The target was Protein yippee-like from Brassica.

Target sequence: MAQSVGPRLYSCCNCRNHVGLHDDIISKAFQGRTGRAFLFSHAMNIVVGPKEDRNLLTGLHTVADISCADCNEPLGWKYERAYESSQKYKEGKFIFEKAKIVKEEDW

Starting minibinder sequence: EPRLLGAFEIFVTIDGKKYLMAVPYFRDSKGEYANVYLYTMEGEEAFAKTINIDELKELEKKYPDFEVLHN

The two are predicted to dock like this:
């Protein structure tokens, strides 16, 4: 039985635009604003909003909210900067709220 | 220069008190290790410890709802 070889994609929950690759997931066990979140090394078809400084439980960060490029659905945020050395590994990475993304195809 | 292998941030309750447990893990020239941090709900770092890969595996068993290394 032949198996699909296409990329494993996540899509915007609202419009199904492709926003991330499964292979770019660093972690499925992060905390988002209202629930579980996924940490990605890369994102696609998103708009990065204004940079804002936020005092997270893990310290001061500069973050930017991200939204779907097609429908403007809020999807999560980008870590622009982490001021604590212990948290710098997050810089340049993307949070997608689990509730805001869906698997595009059965995989 | 350490290479990030994965991470997790989850809420845990210890002796009736809620914390955010943050655990990045890495590989460097000496091997694989993880840093375990606990933060209070007020943002105060209450605990920090570096652990080895065997200790990380035991920690992951405690929280089976979370994927930590690969797919």
């Amino acid at each position: 039985m032949a198996q699909s070889v296409g990329p494993r994609l996540y899509s915007c929950c609202n419009c199904r635009n492709h926003v991330g690759l499964h292979d770019d997931i660093i972690s499925k066990a992060f905390q988002g604003r209202t629930g579980r979140a996924f940490l990605f090394s890369h994102a696609m078809n998103i708009v990065v909003g204004p940079k804002e400084d936020r005092n997270l439980l893990t310290g001061l960060h500069t973050v930017a909210d991200i939204s779907c490029a097609d429908c403007n659905e809020p999807l999560g945020w980008k870590y622009e900067r982490a001021y604590e050395s212990s948290q710098k590994y997050k810089e340049g990475k993307f949070i997608f709220e689990k509730a805001k993304i869906v698997k595009e195809e059965d995989w | 220069e350490p290479r990030l292998l994965g991470a997790f941030e989850i809420f845990v309750t210890i002796d009736g008190k809620k914390y955010l447990m943050a655990v990045p893990y890495f590989r460097d020239s000496k091997g694989e290790y993880a840093n375990v941090y606990l933060y209070t709900m007020e943002g105060e770092e209450a605990f920090a410890k570096t652990i080895n890969i065997d200790e990380l595996k035991e920690l992951e068993k405690k929280y089976p709802d979370f994927e930590v290394l690969h797919n």

All structures and outcomes were computed, so each verdict rested on a predicted interface and none on an assay.

## Variant 1: A7L

A7L was flagged for a large predicted loss of affinity. In the binder's first strand, Ala7 had rested against target Phe30 and Tyr89, with a backbone hydrogen bond to target Ser27. With leucine, the binder could not be placed reliably, perhaps because the longer side chain did not fit beside the two rings. The starting design remained the incumbent.

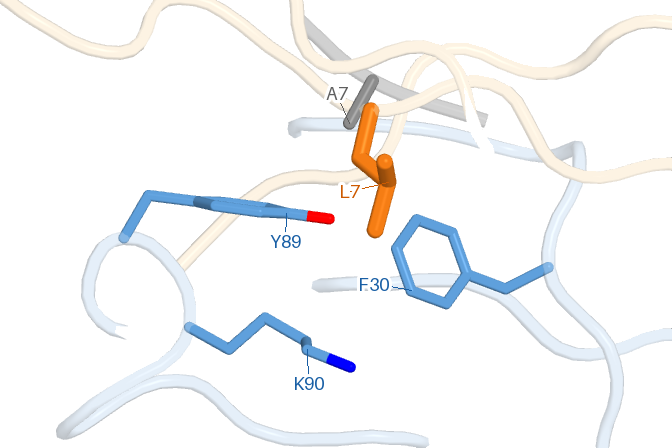
A7L laid onto the earlier pose near target Phe30, Tyr89 and Lys90, with the old side chain gray, the new one orange and target residues blue. Here and below, any dashes link polar atoms that lie close in one sampled model; the text counts only contacts that most of the models share.

## Variant 2: E9I

Following E9I, predicted affinity fell far below the incumbent's. Binder Glu9 had paired its backbone with target Ala29 and Gln31, touched Phe30 and formed a salt bridge with Lys90. Isoleucine cannot pair with a charge, which may explain why no dependable binding arrangement emerged. Glutamate was retained.

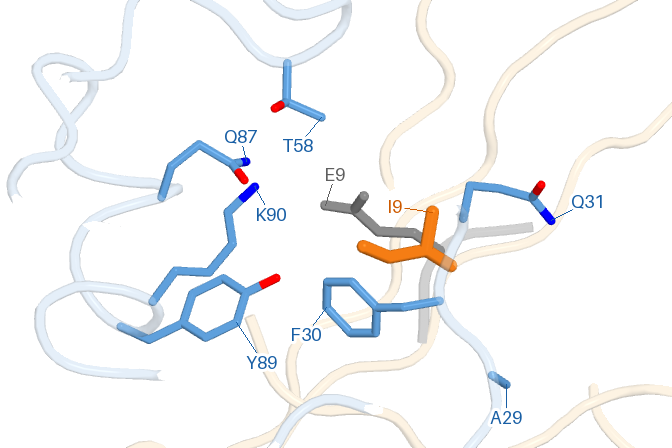
E9I laid onto the earlier pose, with target Ala29, Phe30, Gln31 and Lys90.

## Variant 3: M41I+F66Q

For M41I+F66Q, the predicted call was little change in binding. The two binder loop positions largely withdrew from target Leu57 and Ala29, respectively. Binder Ile10 also left target Ala29, and binder Asp65 lost its backbone hydrogen bond to target Arg36. These contacts appeared dispensable, but the pair offered no advantage and was set aside.

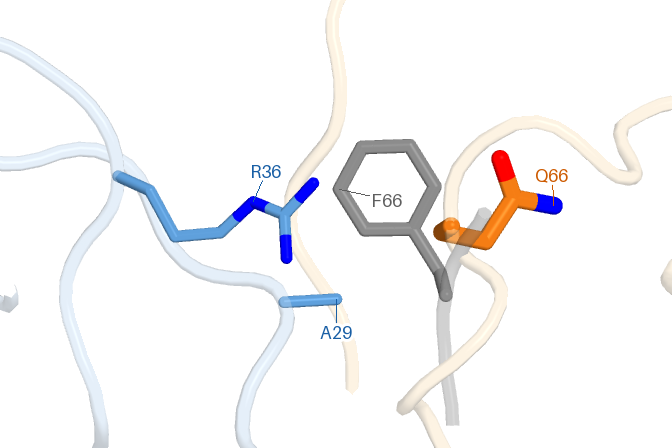
F66Q beside target Ala29 and Arg36.

## Variant 4: F66L+E67D

F66L+E67D was flagged for a predicted gain in affinity. Binder Phe66 had touched target Ala29, and binder Glu67 had formed a salt bridge with target Lys28. Neither new residue kept a lasting contact, and the bond from binder Asp65 to target Arg36 disappeared too. The contacts did not explain the gain, and neither replacement could be credited alone. Both entered the incumbent.

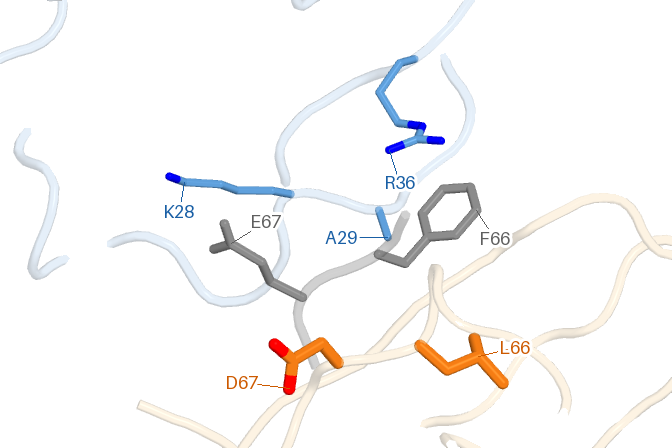
F66L+E67D with target Lys28, Ala29 and Arg36.

## Variant 5: L4M

Relative to the new incumbent, modelled affinity decreased after L4M. Methionine lay against target Ile26 and Tyr89, just as binder Leu4 had, so no lost partner accounted for the decline. Branched leucine may have fitted this hydrophobic surface better than the more flexible methionine, and it was kept.

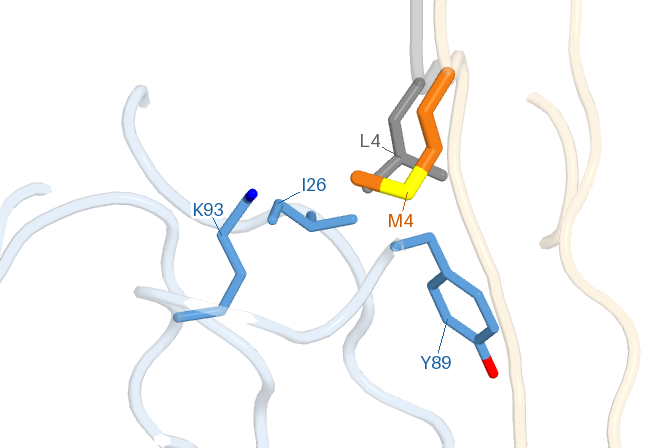
L4M beside target Ile26, Tyr89 and Lys93.

## Variant 6: A22D

When A22D was examined, the prediction was stronger binding. Ala22, in the binder's second strand, had only grazed target Thr58. Aspartate made hydrogen bonds to target Gln87 and Tyr89, lay against that tyrosine and formed a salt bridge with target Lys90. Its carboxylate apparently satisfied a cluster of donors and a positive charge that a methyl group could not use. This variant became the incumbent.

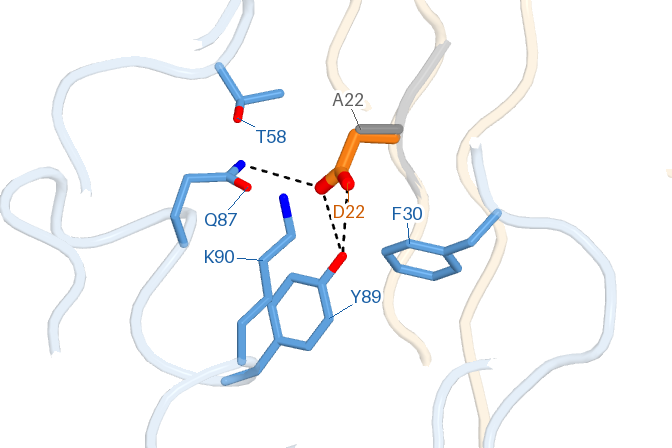
A22D among target Thr58, Gln87, Tyr89 and Lys90.

## Variant 7: E9T

E9T drew a flag for a steep drop in predicted affinity. Threonine preserved the backbone pairing with target Ala29 and the contact with Phe30, and added hydrogen bonds to the Gln31 backbone. However, target Lys90 lost its salt bridges to both binder positions 9 and 22. Together with E9I, this suggested that position 9 needed its charge as well as its backbone. The incumbent stood.

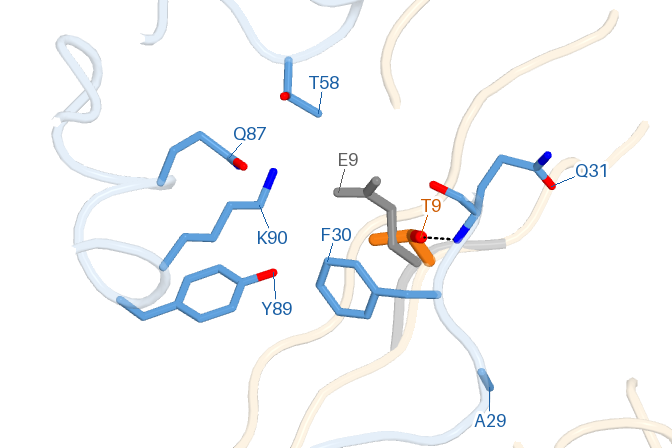
E9T with target Ala29, Phe30, Gln31 and Lys90.

## Variant 8: F8A

Computed affinity rose above the incumbent's following F8A. Binder Phe8 had leaned on target Ala29, whereas alanine only brushed target Ser27, Ala29 and Phe30. No substantial new contact explained the gain, although removing a bulky ring might have let the first strand settle more easily along this target loop. F8A was carried forward.

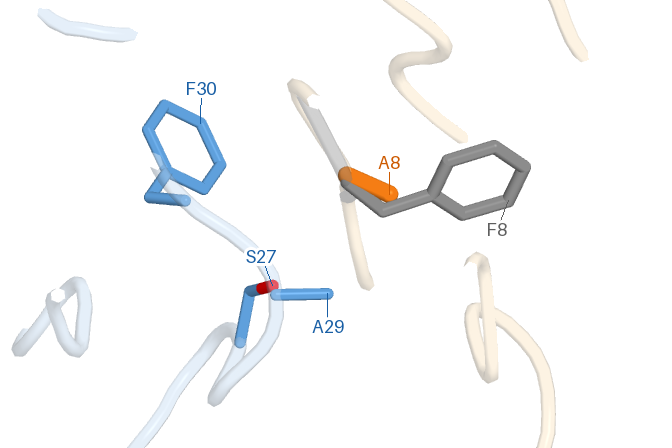
F8A beside target Ser27, Ala29 and Phe30.

## Variant 9: L4K+N71F

The predicted call on L4K+N71F was much weaker binding. No trustworthy complex was obtained, and the pair was dropped. Binder Leu4 had sat against target Ile26 and Tyr89, while the terminal Asn71 had no steady partner. A charge on that hydrophobic patch seemed the likelier cause, though neither replacement was tested alone.

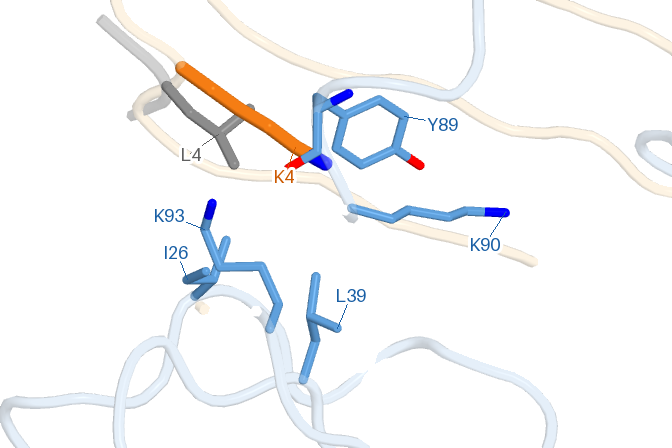
L4K laid onto the earlier pose, with target Ile26, Tyr89, Lys90 and Lys93.

## Variant 10: Y39I

Y39I was flagged as making little difference to predicted affinity. In the binder's third strand, Tyr39 had contacted target Leu57 and Thr58 and hydrogen-bonded to Gln87. Isoleucine kept only the Thr58 contact, which suggested that a hydrophobic residue well suited to a strand could suffice here. The incumbent kept its tyrosine.

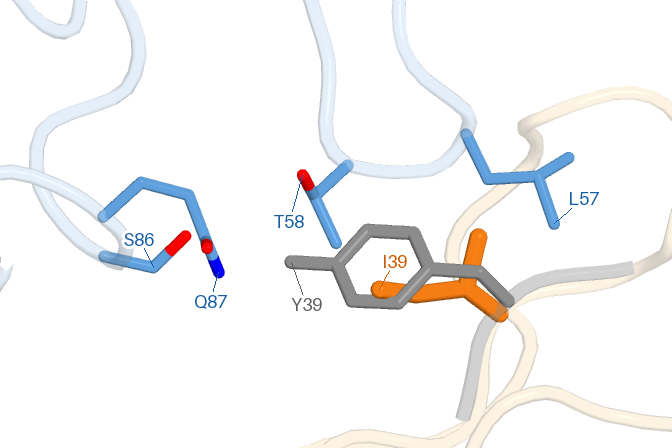
Y39I near target Leu57, Thr58 and Gln87.

## Variant 11: P24W+Y39S

After P24W+Y39S, expected affinity was lower than the incumbent's. Binder Pro24 had touched target Tyr89, and tryptophan additionally reached target Phe30, Leu39 and Lys90. Yet Tyr89 lost its packing with binder Leu4 and Ala7 and its hydrogen bond to binder Asp22. Meanwhile, binder Ser39 scarcely reached target Leu57 and Thr58 and made no bond to Gln87. Crowding by the indole, the smaller residue at 39, or both could have been responsible. Neither was kept.

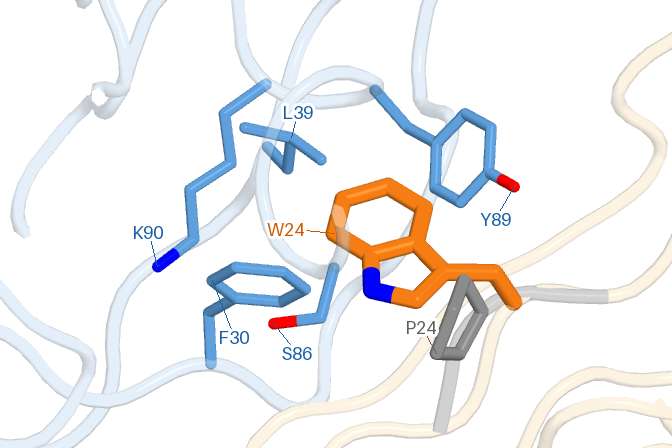
P24W among target Phe30, Leu39, Tyr89 and Lys90.

## Variant 12: Y39P

Y39P was predicted to reduce binding sharply. The contacts of binder Tyr39 with target Leu57, Thr58 and Gln87 gave way to an uncertain placement of the whole binder. Since isoleucine had been tolerated, the cause probably lay in the backbone: proline lacks an amide hydrogen and tends to distort strands. The incumbent was unchanged.

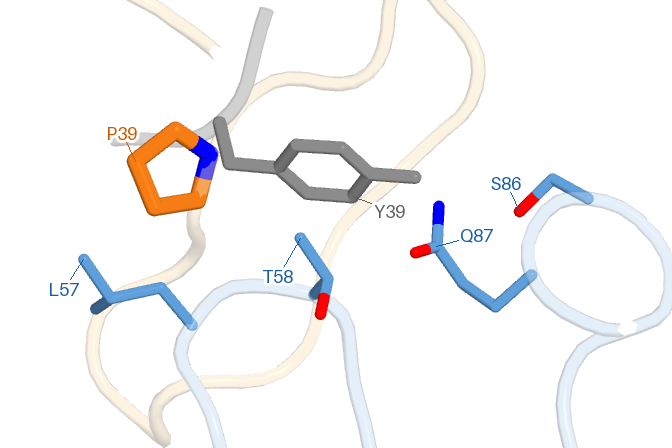
Y39P laid onto the earlier pose, with target Leu57, Thr58 and Gln87.

## Variant 13: N71D

The flag on N71D indicated roughly unchanged predicted affinity. Neither asparagine nor aspartate at the binder's last position engaged the target consistently, so the added charge presumably had nothing to act on. The replacement was not adopted.

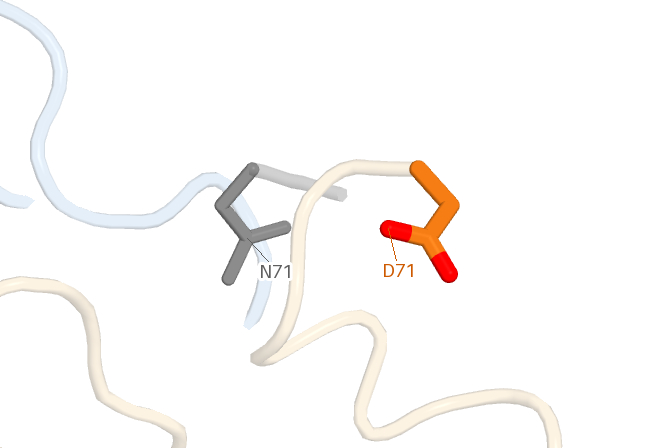
N71D with the old binder laid onto the new pose and no target residue near enough to draw.

## Variant 14: L20Y

Modelled affinity held near the incumbent's level following L20Y. Leu20, in the binder's second strand, had touched target Leu57, and tyrosine extended this contact to target Gln31 and Thr58. The site seemed to have room for a ring without rewarding it, and leucine stayed.

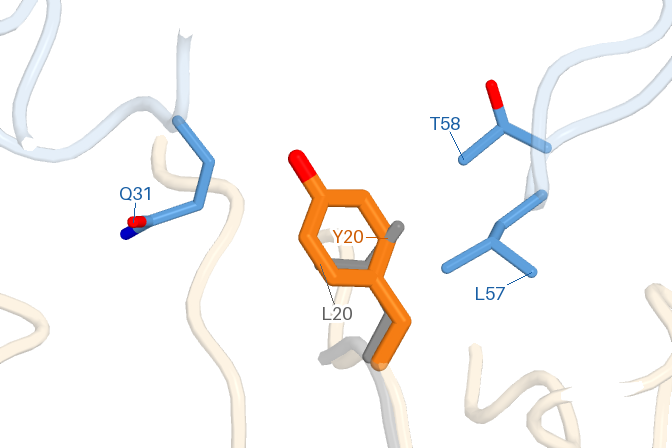
L20Y beside target Gln31, Leu57 and Thr58.

## Variant 15: D22N+M41S

For D22N+M41S, the prediction was about the same binding. Binder Asn22 kept the hydrogen bonds to target Gln87 and Tyr89 but gave up the Tyr89 packing and the Lys90 salt bridge. Binder Ser41 hardly reached target Leu57, on which methionine had rested. Hydrogen bonding may therefore have mattered more than charge at position 22, although the paired replacement left this uncertain. The incumbent remained.

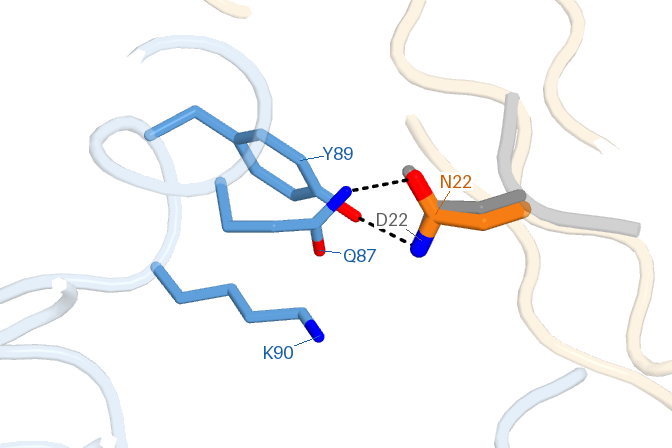
D22N with target Gln87, Tyr89 and Lys90.

## Variant 16: I10Y

I10Y was flagged as essentially neutral for predicted affinity. Binder Ile10 had touched target Ala29, whereas tyrosine lay against target Phe30 and Arg36 and hydrogen-bonded to the arginine. Its binder neighbour Phe11 lost contact with target Leu57, so gains and losses may have cancelled. Isoleucine was retained.

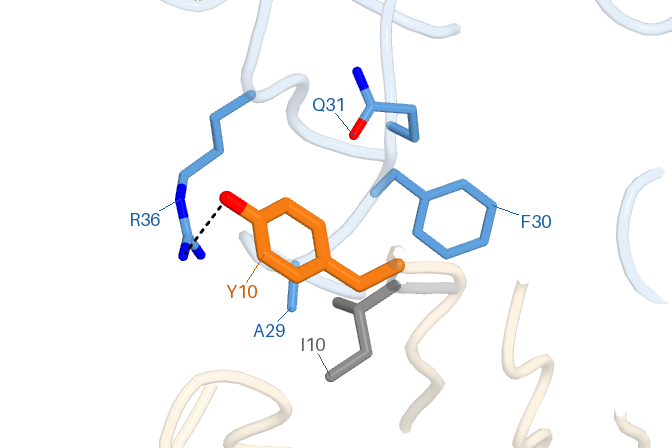
I10Y near target Ala29, Phe30 and Arg36.

## Variant 17: A7V

With the incumbent as reference, computed affinity was maintained after A7V. Like binder Ala7, valine made the backbone hydrogen bond to target Ser27 and rested on Phe30 and Tyr89. The site apparently accepted a short branched side chain but not the longer leucine, though leucine had been tested in an earlier design. Alanine stayed.

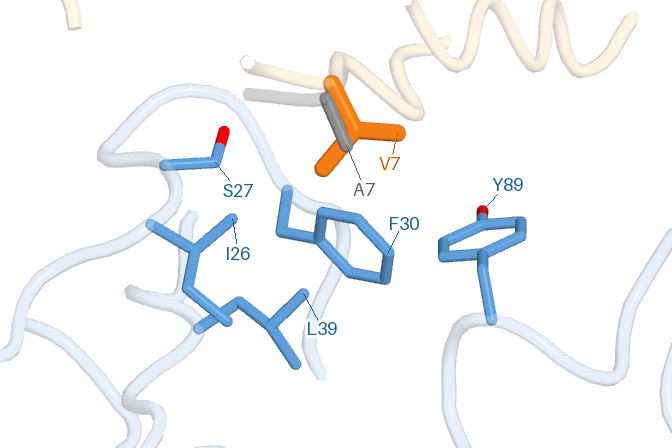
A7V beside target Ser27, Phe30 and Tyr89.

## The final design

The best design was Variant 8, which carried F8A+A22D+F66L+E67D. Its interface was modelled with confidence, and its predicted binding ranked far above that of the start.

Final sequence: EPRLLGAAEIFVTIDGKKYLMDVPYFRDSKGEYANVYLYTMEGEEAFAKTINIDELKELEKKYPDLDVLHN

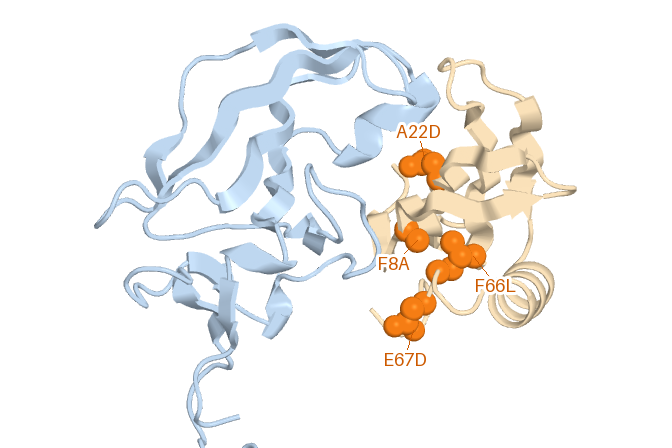
The whole final complex, with the target pale blue, the binder pale orange and the side chains that differ from the start as orange spheres.

## What the predictions favored

The predictions favored a first strand whose backbone bonded to target Ser27, Ala29 and Gln31, with glutamate at binder position 9 reaching target Lys90. Around target Tyr89, they preferred leucine at binder position 4 and a small residue, alanine or valine, at 7. Binder position 22 did best with a short polar side chain able to bond to target Gln87 and Tyr89. Alanine was preferred to phenylalanine at binder position 8, and the Leu66 and Asp67 pair helped for reasons the contacts did not reveal.

The binder surface facing target Leu57 and Thr58 was more permissive, accepting leucine or tyrosine at 20 and tyrosine or isoleucine at 39. The changes to avoid were removal of the acid at 9, leucine at 7, methionine at 4 and proline at 39, along with the pairs L4K+N71F and P24W+Y39S. Larger aromatic side chains reached more of the target, but no variant that introduced one improved predicted binding.